Swaps in a minibinder against a Lentibacillus RNase H domain protein

The target is an RNase H type-1 domain-containing protein from Lentibacillus, or possibly one domain of it: MRQKSSKKPVPALPDFWGRSKEPIEKEYKDWIYNQYFSRDVLTIYCDASVNAQKKMAAGFCYVYNGTVTKKYQLINKTRDCSISVFAEIIAIISALKKFPQNVRGSYSSVLIYSDLDYIDNILTQRTSFKNTCLKRAQKELIFTFEQTSRQHPNTKVDISPLTRNQKKHNPFLKAAHNAARELIT

The starting minibinder: MVDLAIETGRRYPGQVRYLRAFIDEILRMRWEEQSPIERRAAEWFIDLVREAAAEMGVEPPPATLEGARRFLRSLTPSDLERLGRAIASL

A model of the two together, with the target as the first chain:
Amino acid sequence: MRQKSSKKPVPALPDFWGRSKEPIEKEYKDWIYNQYFSRDVLTIYCDASVNAQKKMAAGFCYVYNGTVTKKYQLINKTRDCSISVFAEIIAIISALKKFPQNVRGSYSSVLIYSDLDYIDNILTQRTSFKNTCLKRAQKELIFTFEQTSRQHPNTKVDISPLTRNQKKHNPFLKAAHNAARELIT
Amino acid sequence: MVDLAIETGRRYPGQVRYLRAFIDEILRMRWEEQSPIERRAAEWFIDLVREAAAEMGVEPPPATLEGARRFLRSLTPSDLERLGRAIASL
Repeated sequence: MRQKSSKKPVPALPDFWGRSKEPIEKEYKDWIYNQYFSRDVLTIYCDASVNAQKKMAAGFCYVYNGTVTKKYQLINKTRDCSISVFAEIIAIISALKKFPQNVRGSYSSVLIYSDLDYIDNILTQRTSFKNTCLKRAQKELIFTFEQTSRQHPNTKVDISPLTRNQKKHNPFLKAAHNAARELIT
Repeated sequence: MVDLAIETGRRYPGQVRYLRAFIDEILRMRWEEQSPIERRAAEWFIDLVREAAAEMGVEPPPATLEGARRFLRSLTPSDLERLGRAIASL
């Protein structure tokens, strides 16, 4: 006797970790799922990669309203700026400029997570660079952040570093990392 | 300065196959047996259905499991496709 409803089920909760061999704390999984299901907050993970040939790329993982969107772009080399800090700053600038086109929705907040631990010091100018490319990138980041906030007065835009625990087993950061690496393999 | 390659995202409820799986789950689930995050997923989907109903020009169901079930059970195949398109546009 054949079953009348033999459709393959699609799980209501995506399994971002598969059959992980290490246990992952329930509270951490809940934190990831809350980002995934959020209709109020667009979460953006930025990562950058530099390969042995000094090619640079940015990877992005946009998380909003039950959707995970991966984007990537090459970062064109300037003569003195083939370094990871520059690439990460450029990635954040790109996310600030492009999130309205890349993810449409009724979100009231945008949270950009950076893999750069001291991004807050860069934003508040407690970090001072001697390298001309980094100085220009810092100025552009601050300007773009302020301009984006003014262009979206009803949207709270924040940039935050990730803690070590937030990076571990984070499927969205992994997606951003893999997107950048794939572009420059 | 930028070469951009775009990879399109995939929405779970934006395709009829995934939409049917969420509907089937809503129709079958026992609320008291769900974890907090499973309840949040159900509530998220119920909110999408309510907003999609408004986009379709119909009265949104109440924001309750039973209200959503009654609404979803009433859908014809054509209504289901309309619902899927409305959800995809949100």

Every structure and binding outcome here is predicted by computation, and none is measured.

The first trial makes binder swaps A5S and E51K. A5 has no steady target contact, while E51 forms a salt bridge with target R39. Keep or toss, binding-wise?

Prediction: Toss; binding worsens, and the starting design remains the incumbent. The variant cannot be placed reliably, but lysine would likely repel the arginine that glutamate attracts.

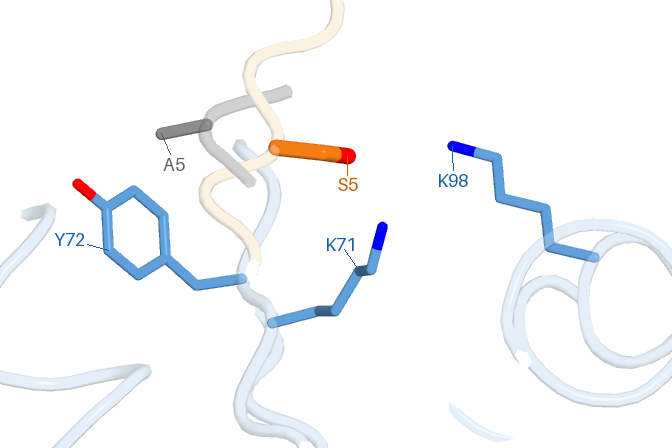
A5S with target K71, Y72 and K98, showing the old side chain in gray, the new in orange and target residues in blue. Dashes in these pictures mark polar contacts in a single prediction; only those that persist from model to model count as bonds in the text.

Binder E7 grazes target T69 and Y72, and binder R40 hydrogen-bonds to target N34 and rests against target F37. Which better describes the E7Q/R40S variant: a stronger binder than the incumbent, or a weaker one?

Prediction: A far weaker one, with no dependable pose. Serine is probably too short to replace arginine's contacts, though E7Q may contribute.

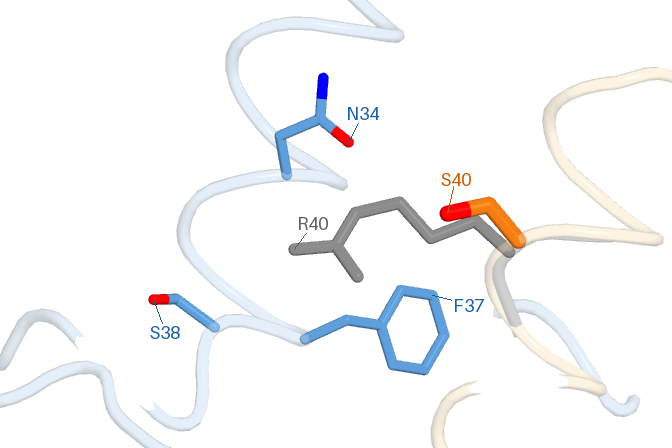
R40S laid onto the earlier pose, with target N34, F37 and S38.

I6V shortens a binder residue with no steady contact, and E51L replaces the partner of target R39. Does this variant bind less or more avidly than the incumbent?

Prediction: Less avidly. Its placement is uncertain, but leucine cannot form a salt bridge, which may explain the loss.

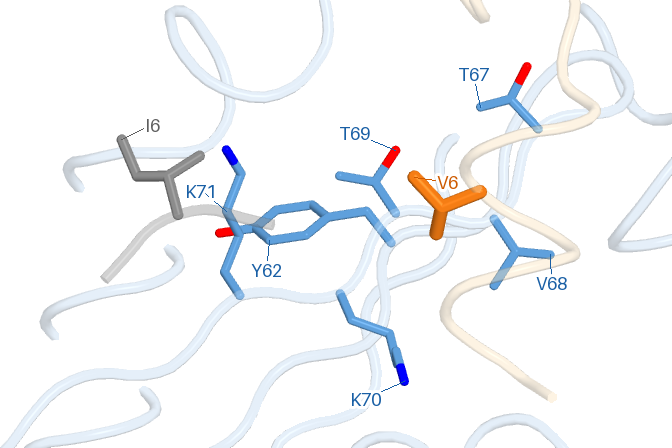
I6V laid onto the earlier pose, with target Y62 and T67 through K71.

Binder A21 touches target V10. Binder W44, in helix 3, lies against target F37, R39, N65 and G66 and hydrogen-bonds to N65. A21S with W44F: keep or toss?

Prediction: Toss; binding worsens, and no clear pose emerges. Serine is a more polar neighbor for valine, and phenylalanine lacks tryptophan's hydrogen-bond donor, so either swap could be responsible.

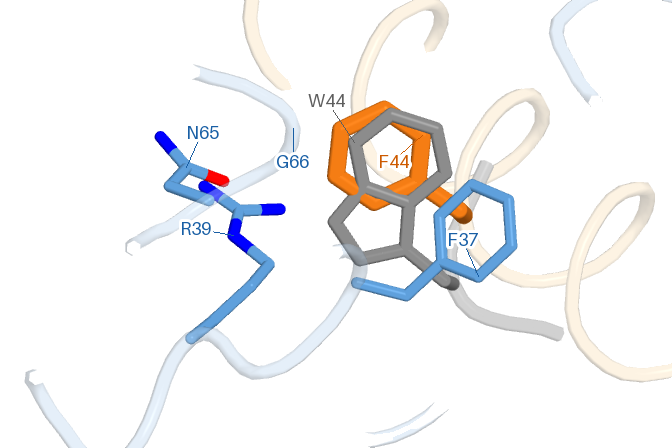
W44F with target F37, R39, N65 and G66.

Binder R20 has no regular partner on the target, while binder L48 leans on target R39. Is the R20D/L48T variant a stronger binder than the incumbent, or a weaker one?

Prediction: A much weaker one. Its contacts are unresolved, but threonine may cover arginine's hydrocarbon stem poorly, and the charge reversal at 20 may also matter.

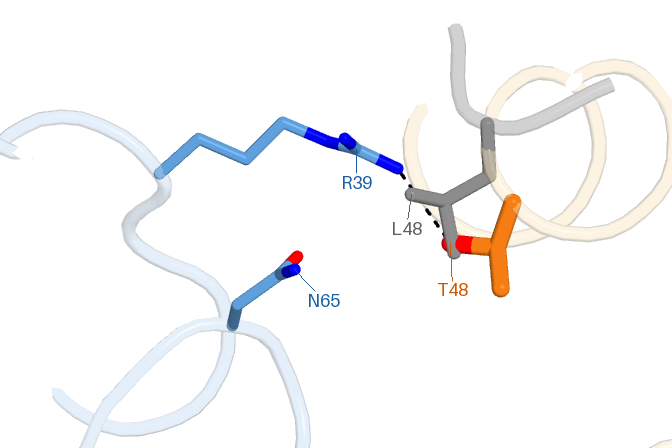
L48T with target R39 and N65.

I6Y puts a ring at a binder position without steady contact, and E51Q neutralizes the glutamate paired with target R39. Does the variant bind less or more avidly than the incumbent?

Prediction: Less avidly, with no trustworthy pose. Glutamine is about the size of glutamate, which suggests that charge matters at 51, although I6Y clouds the comparison.

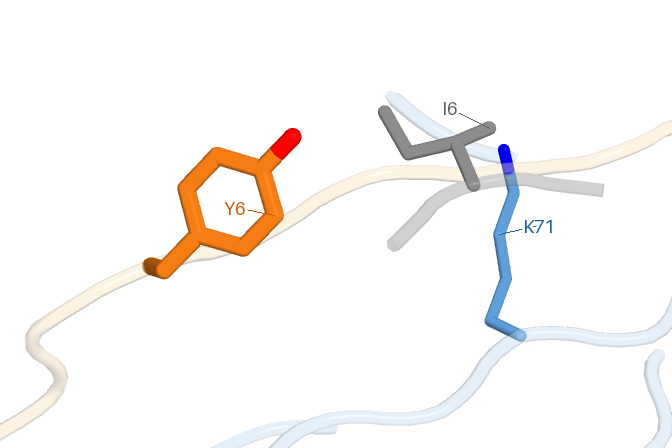
I6Y laid onto the earlier pose, with target K71.

E7T changes the binder residue that brushes target T69 and Y72, and L48D changes the leucine against target R39. Keep or toss, binding-wise?

Prediction: Toss; binding worsens sharply. The binder's position is unclear. If L48D is the cause, an acid near the arginine is a poor substitute for nonpolar packing.

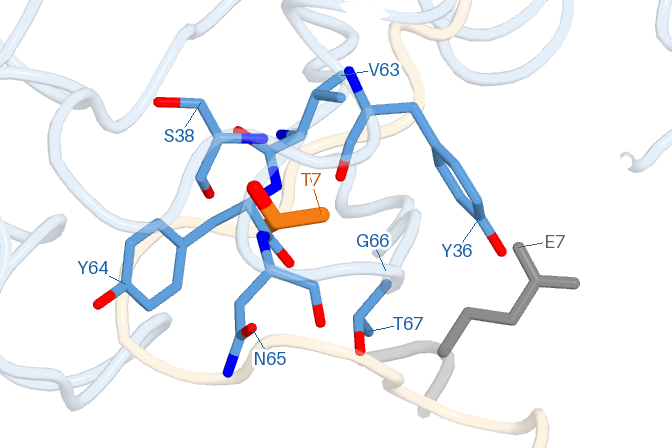
E7T laid onto the earlier pose, with target Y36, S38 and V63 through T67.

Binder V2 in helix 1 and D24 in helix 2 make no lasting target contacts. Which better describes the V2L/D24Y variant: stronger than the incumbent, or weaker?

Prediction: Neither; it binds about equivalently, so the incumbent stays. The pose shifts, with L2 meeting target F16 and Y24 meeting target P9, but these contacts bring no evident net gain.

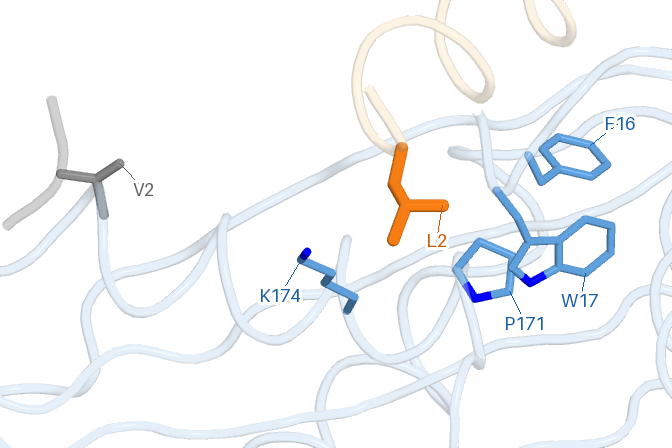
V2L with target F16, W17, P171 and K174, the old binder laid onto the new pose.

Y18L alters a binder residue with no consistent contact, and R40S removes the arginine touching target N34 and F37. Does this variant bind less or more avidly than the incumbent?

Prediction: Far less avidly, and without a reliable pose. Both variants carrying R40S fare badly, which points to the long arginine, though neither tests that swap alone.

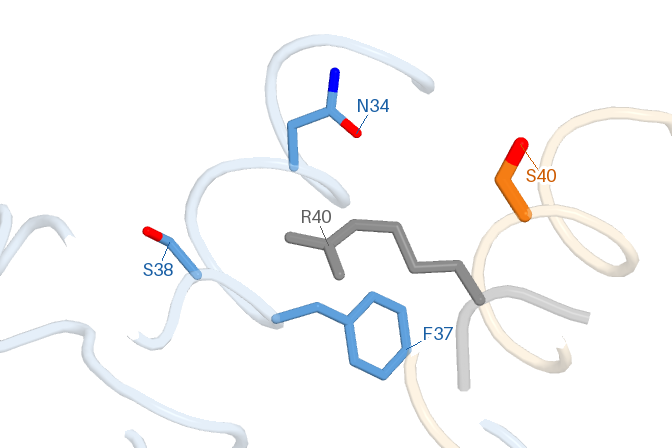
R40S with target N34, F37 and S38.

I6R and E7K make the binder's helix 1 more positive. I6 has no steady contact, and E7 only skims target T69 and Y72. Keep or toss?

Prediction: Keep; binding improves, and both swaps enter the incumbent. The pose shifts, neither new side chain holds a target contact, and binder A21 leaves target V10. The contacts do not explain the gain.

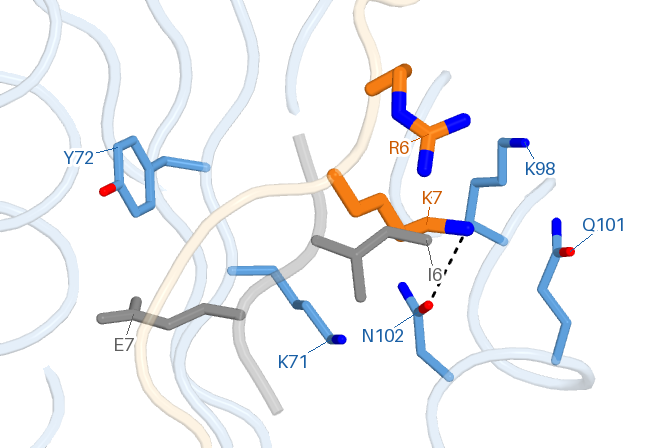
I6R and E7K with target K71, Y72, K98, Q101 and N102, the old binder laid onto the new pose.

Binder L19 has no stable target contact, and binder E51 still pairs with target R39. Is the L19Y/E51R variant a stronger binder than the new incumbent, or a weaker one?

Prediction: A far weaker one. Y19 finds no partner, and R51 merely grazes target N65. In the shifted pose, binder I37 reaches target N34, while binder W44 loses target R39 and moves its hydrogen bond to the backbone of target N65. The lost salt bridge is a likely cause, since every variant lacking E51 falls behind.

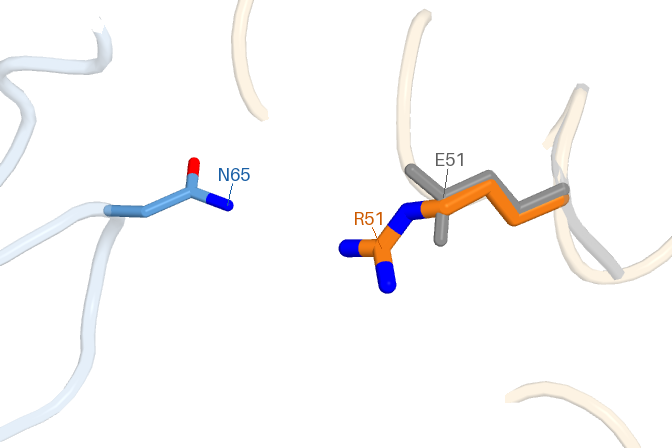
E51R with target N65, the old binder laid onto the new pose.

Y18F trims a binder residue without steady contact, and W44L replaces the ring lying against target F37, R39, N65 and G66. Does the variant bind less or more avidly than the incumbent?

Prediction: Much less avidly. No pose is convincing, but leucine probably cannot cover this patch as a broad aromatic ring does.

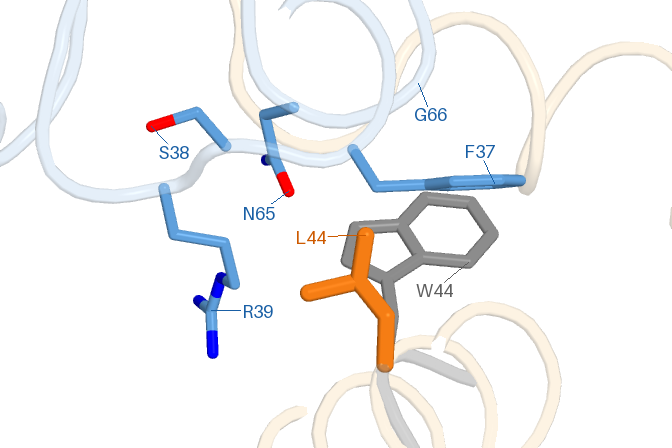
W44L laid onto the earlier pose, with target F37, S38, R39, N65 and G66.

Binder L19, in helix 2, lacks a steady partner, while binder W44 covers target F37, R39, N65 and G66 and hydrogen-bonds to N65. L19R with W44F: keep or toss, binding-wise?

Prediction: Keep; binding improves, and both swaps carry forward. R19 hydrogen-bonds to target T67 and the backbone of target N65 and G66. F44 retains the packing but loses the hydrogen bond. As the pose shifts, binder Q15 meets target T67, and binder Y18 settles against target A12 and bonds to its backbone. Arginine's reach and polar tip plausibly outweigh any cost of the smaller ring, though neither swap is isolated.

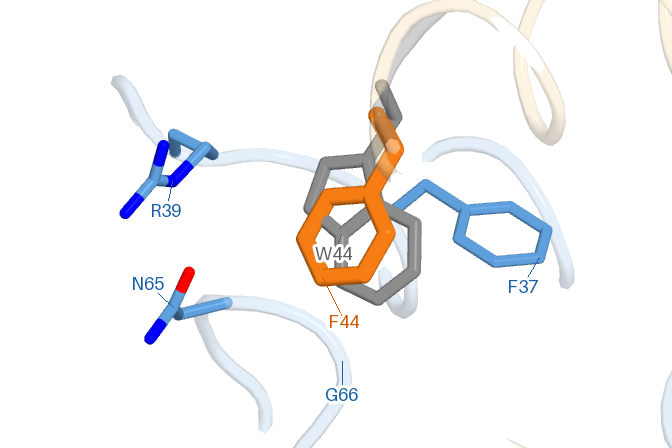
W44F with target F37, R39, N65 and G66.

Binder L4 contacts target L74, and binder A41 sits against target F37. Which better describes the L4M/A41K variant: a stronger binder than the incumbent, or a weaker one?

Prediction: A far weaker one, with no settled placement. A long, charged lysine probably crowds the spot where alanine fits against the ring, although L4M may share the blame.

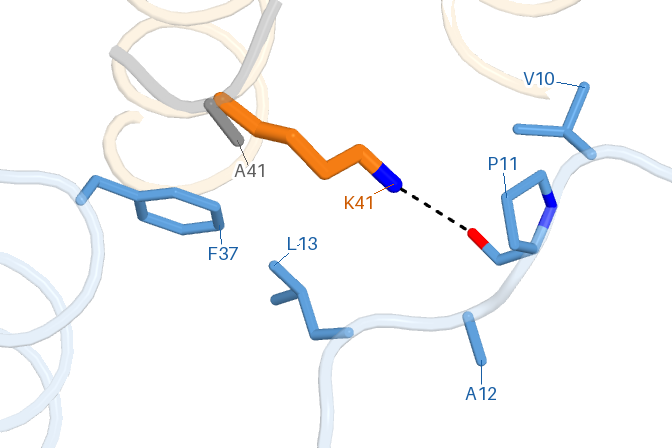
A41K with target V10 through L13 and F37.

Binder T8 lightly touches target K70 and K71, and binder F44 rests on target F37, R39, N65 and G66. Does the T8L/F44W variant bind less or more avidly than the incumbent?

Prediction: More avidly, and both swaps are kept. L8 packs against target A175, and W44 holds its patch while restoring the hydrogen bond to target N65. The pose shifts, bringing binder P13, Y18 and L48 against target P14, Y36 and R39, respectively. Added nonpolar packing and the restored bond may both help.

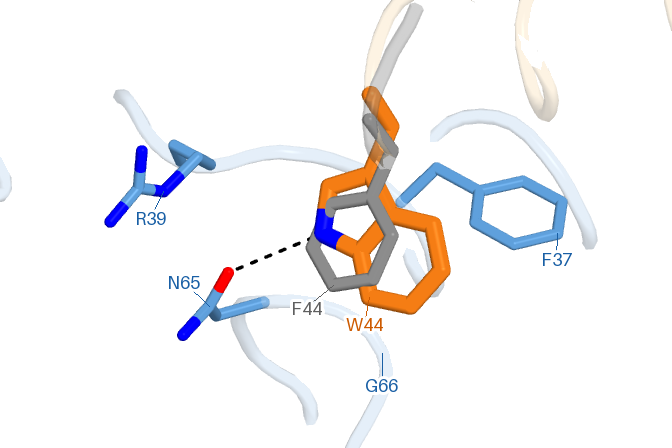
F44W with target F37, R39, N65 and G66.

The best design overall carries I6R, E7K, T8L and L19R. Its interface is confidently modelled, and it is predicted to bind far better than the start: MVDLARKLGRRYPGQVRYRRAFIDEILRMRWEEQSPIERRAAEWFIDLVREAAAEMGVEPPPATLEGARRFLRSLTPSDLERLGRAIASL

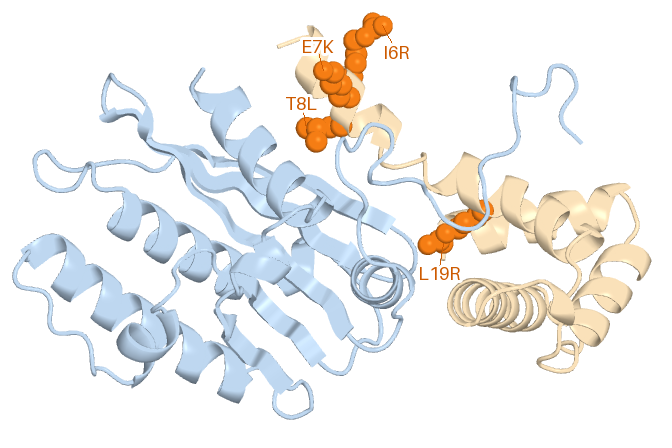
The final complex, with the target pale blue, the binder pale orange and side chains that differ from the start as orange spheres.

On the binder's helix 3, the predictions favor a long arginine at 40 and a small alanine at 41 against target F37. They favor an aromatic ring at 44, probably best as tryptophan, which also bonds to target N65, and a nonpolar leucine at 48 and an acidic glutamate at 51 beside target R39.

Elsewhere, they favor a binder with arginine at 19, donating hydrogen bonds to target N65 through T67, and leucine at 8 against target A175. Binder Y12 and Y18 add broad aromatic packing, the former around target F16 and F172, the latter around target P14 and Y36. The basic pair at binder positions 6 and 7 is favored for reasons that remain unclear.

Because all swaps come in pairs, these preferences are inferences. With that caution, the predictions argue against shortening binder R40, putting a bulky charged residue at 41, losing the ring at 44, making 48 polar or removing the negative charge at 51.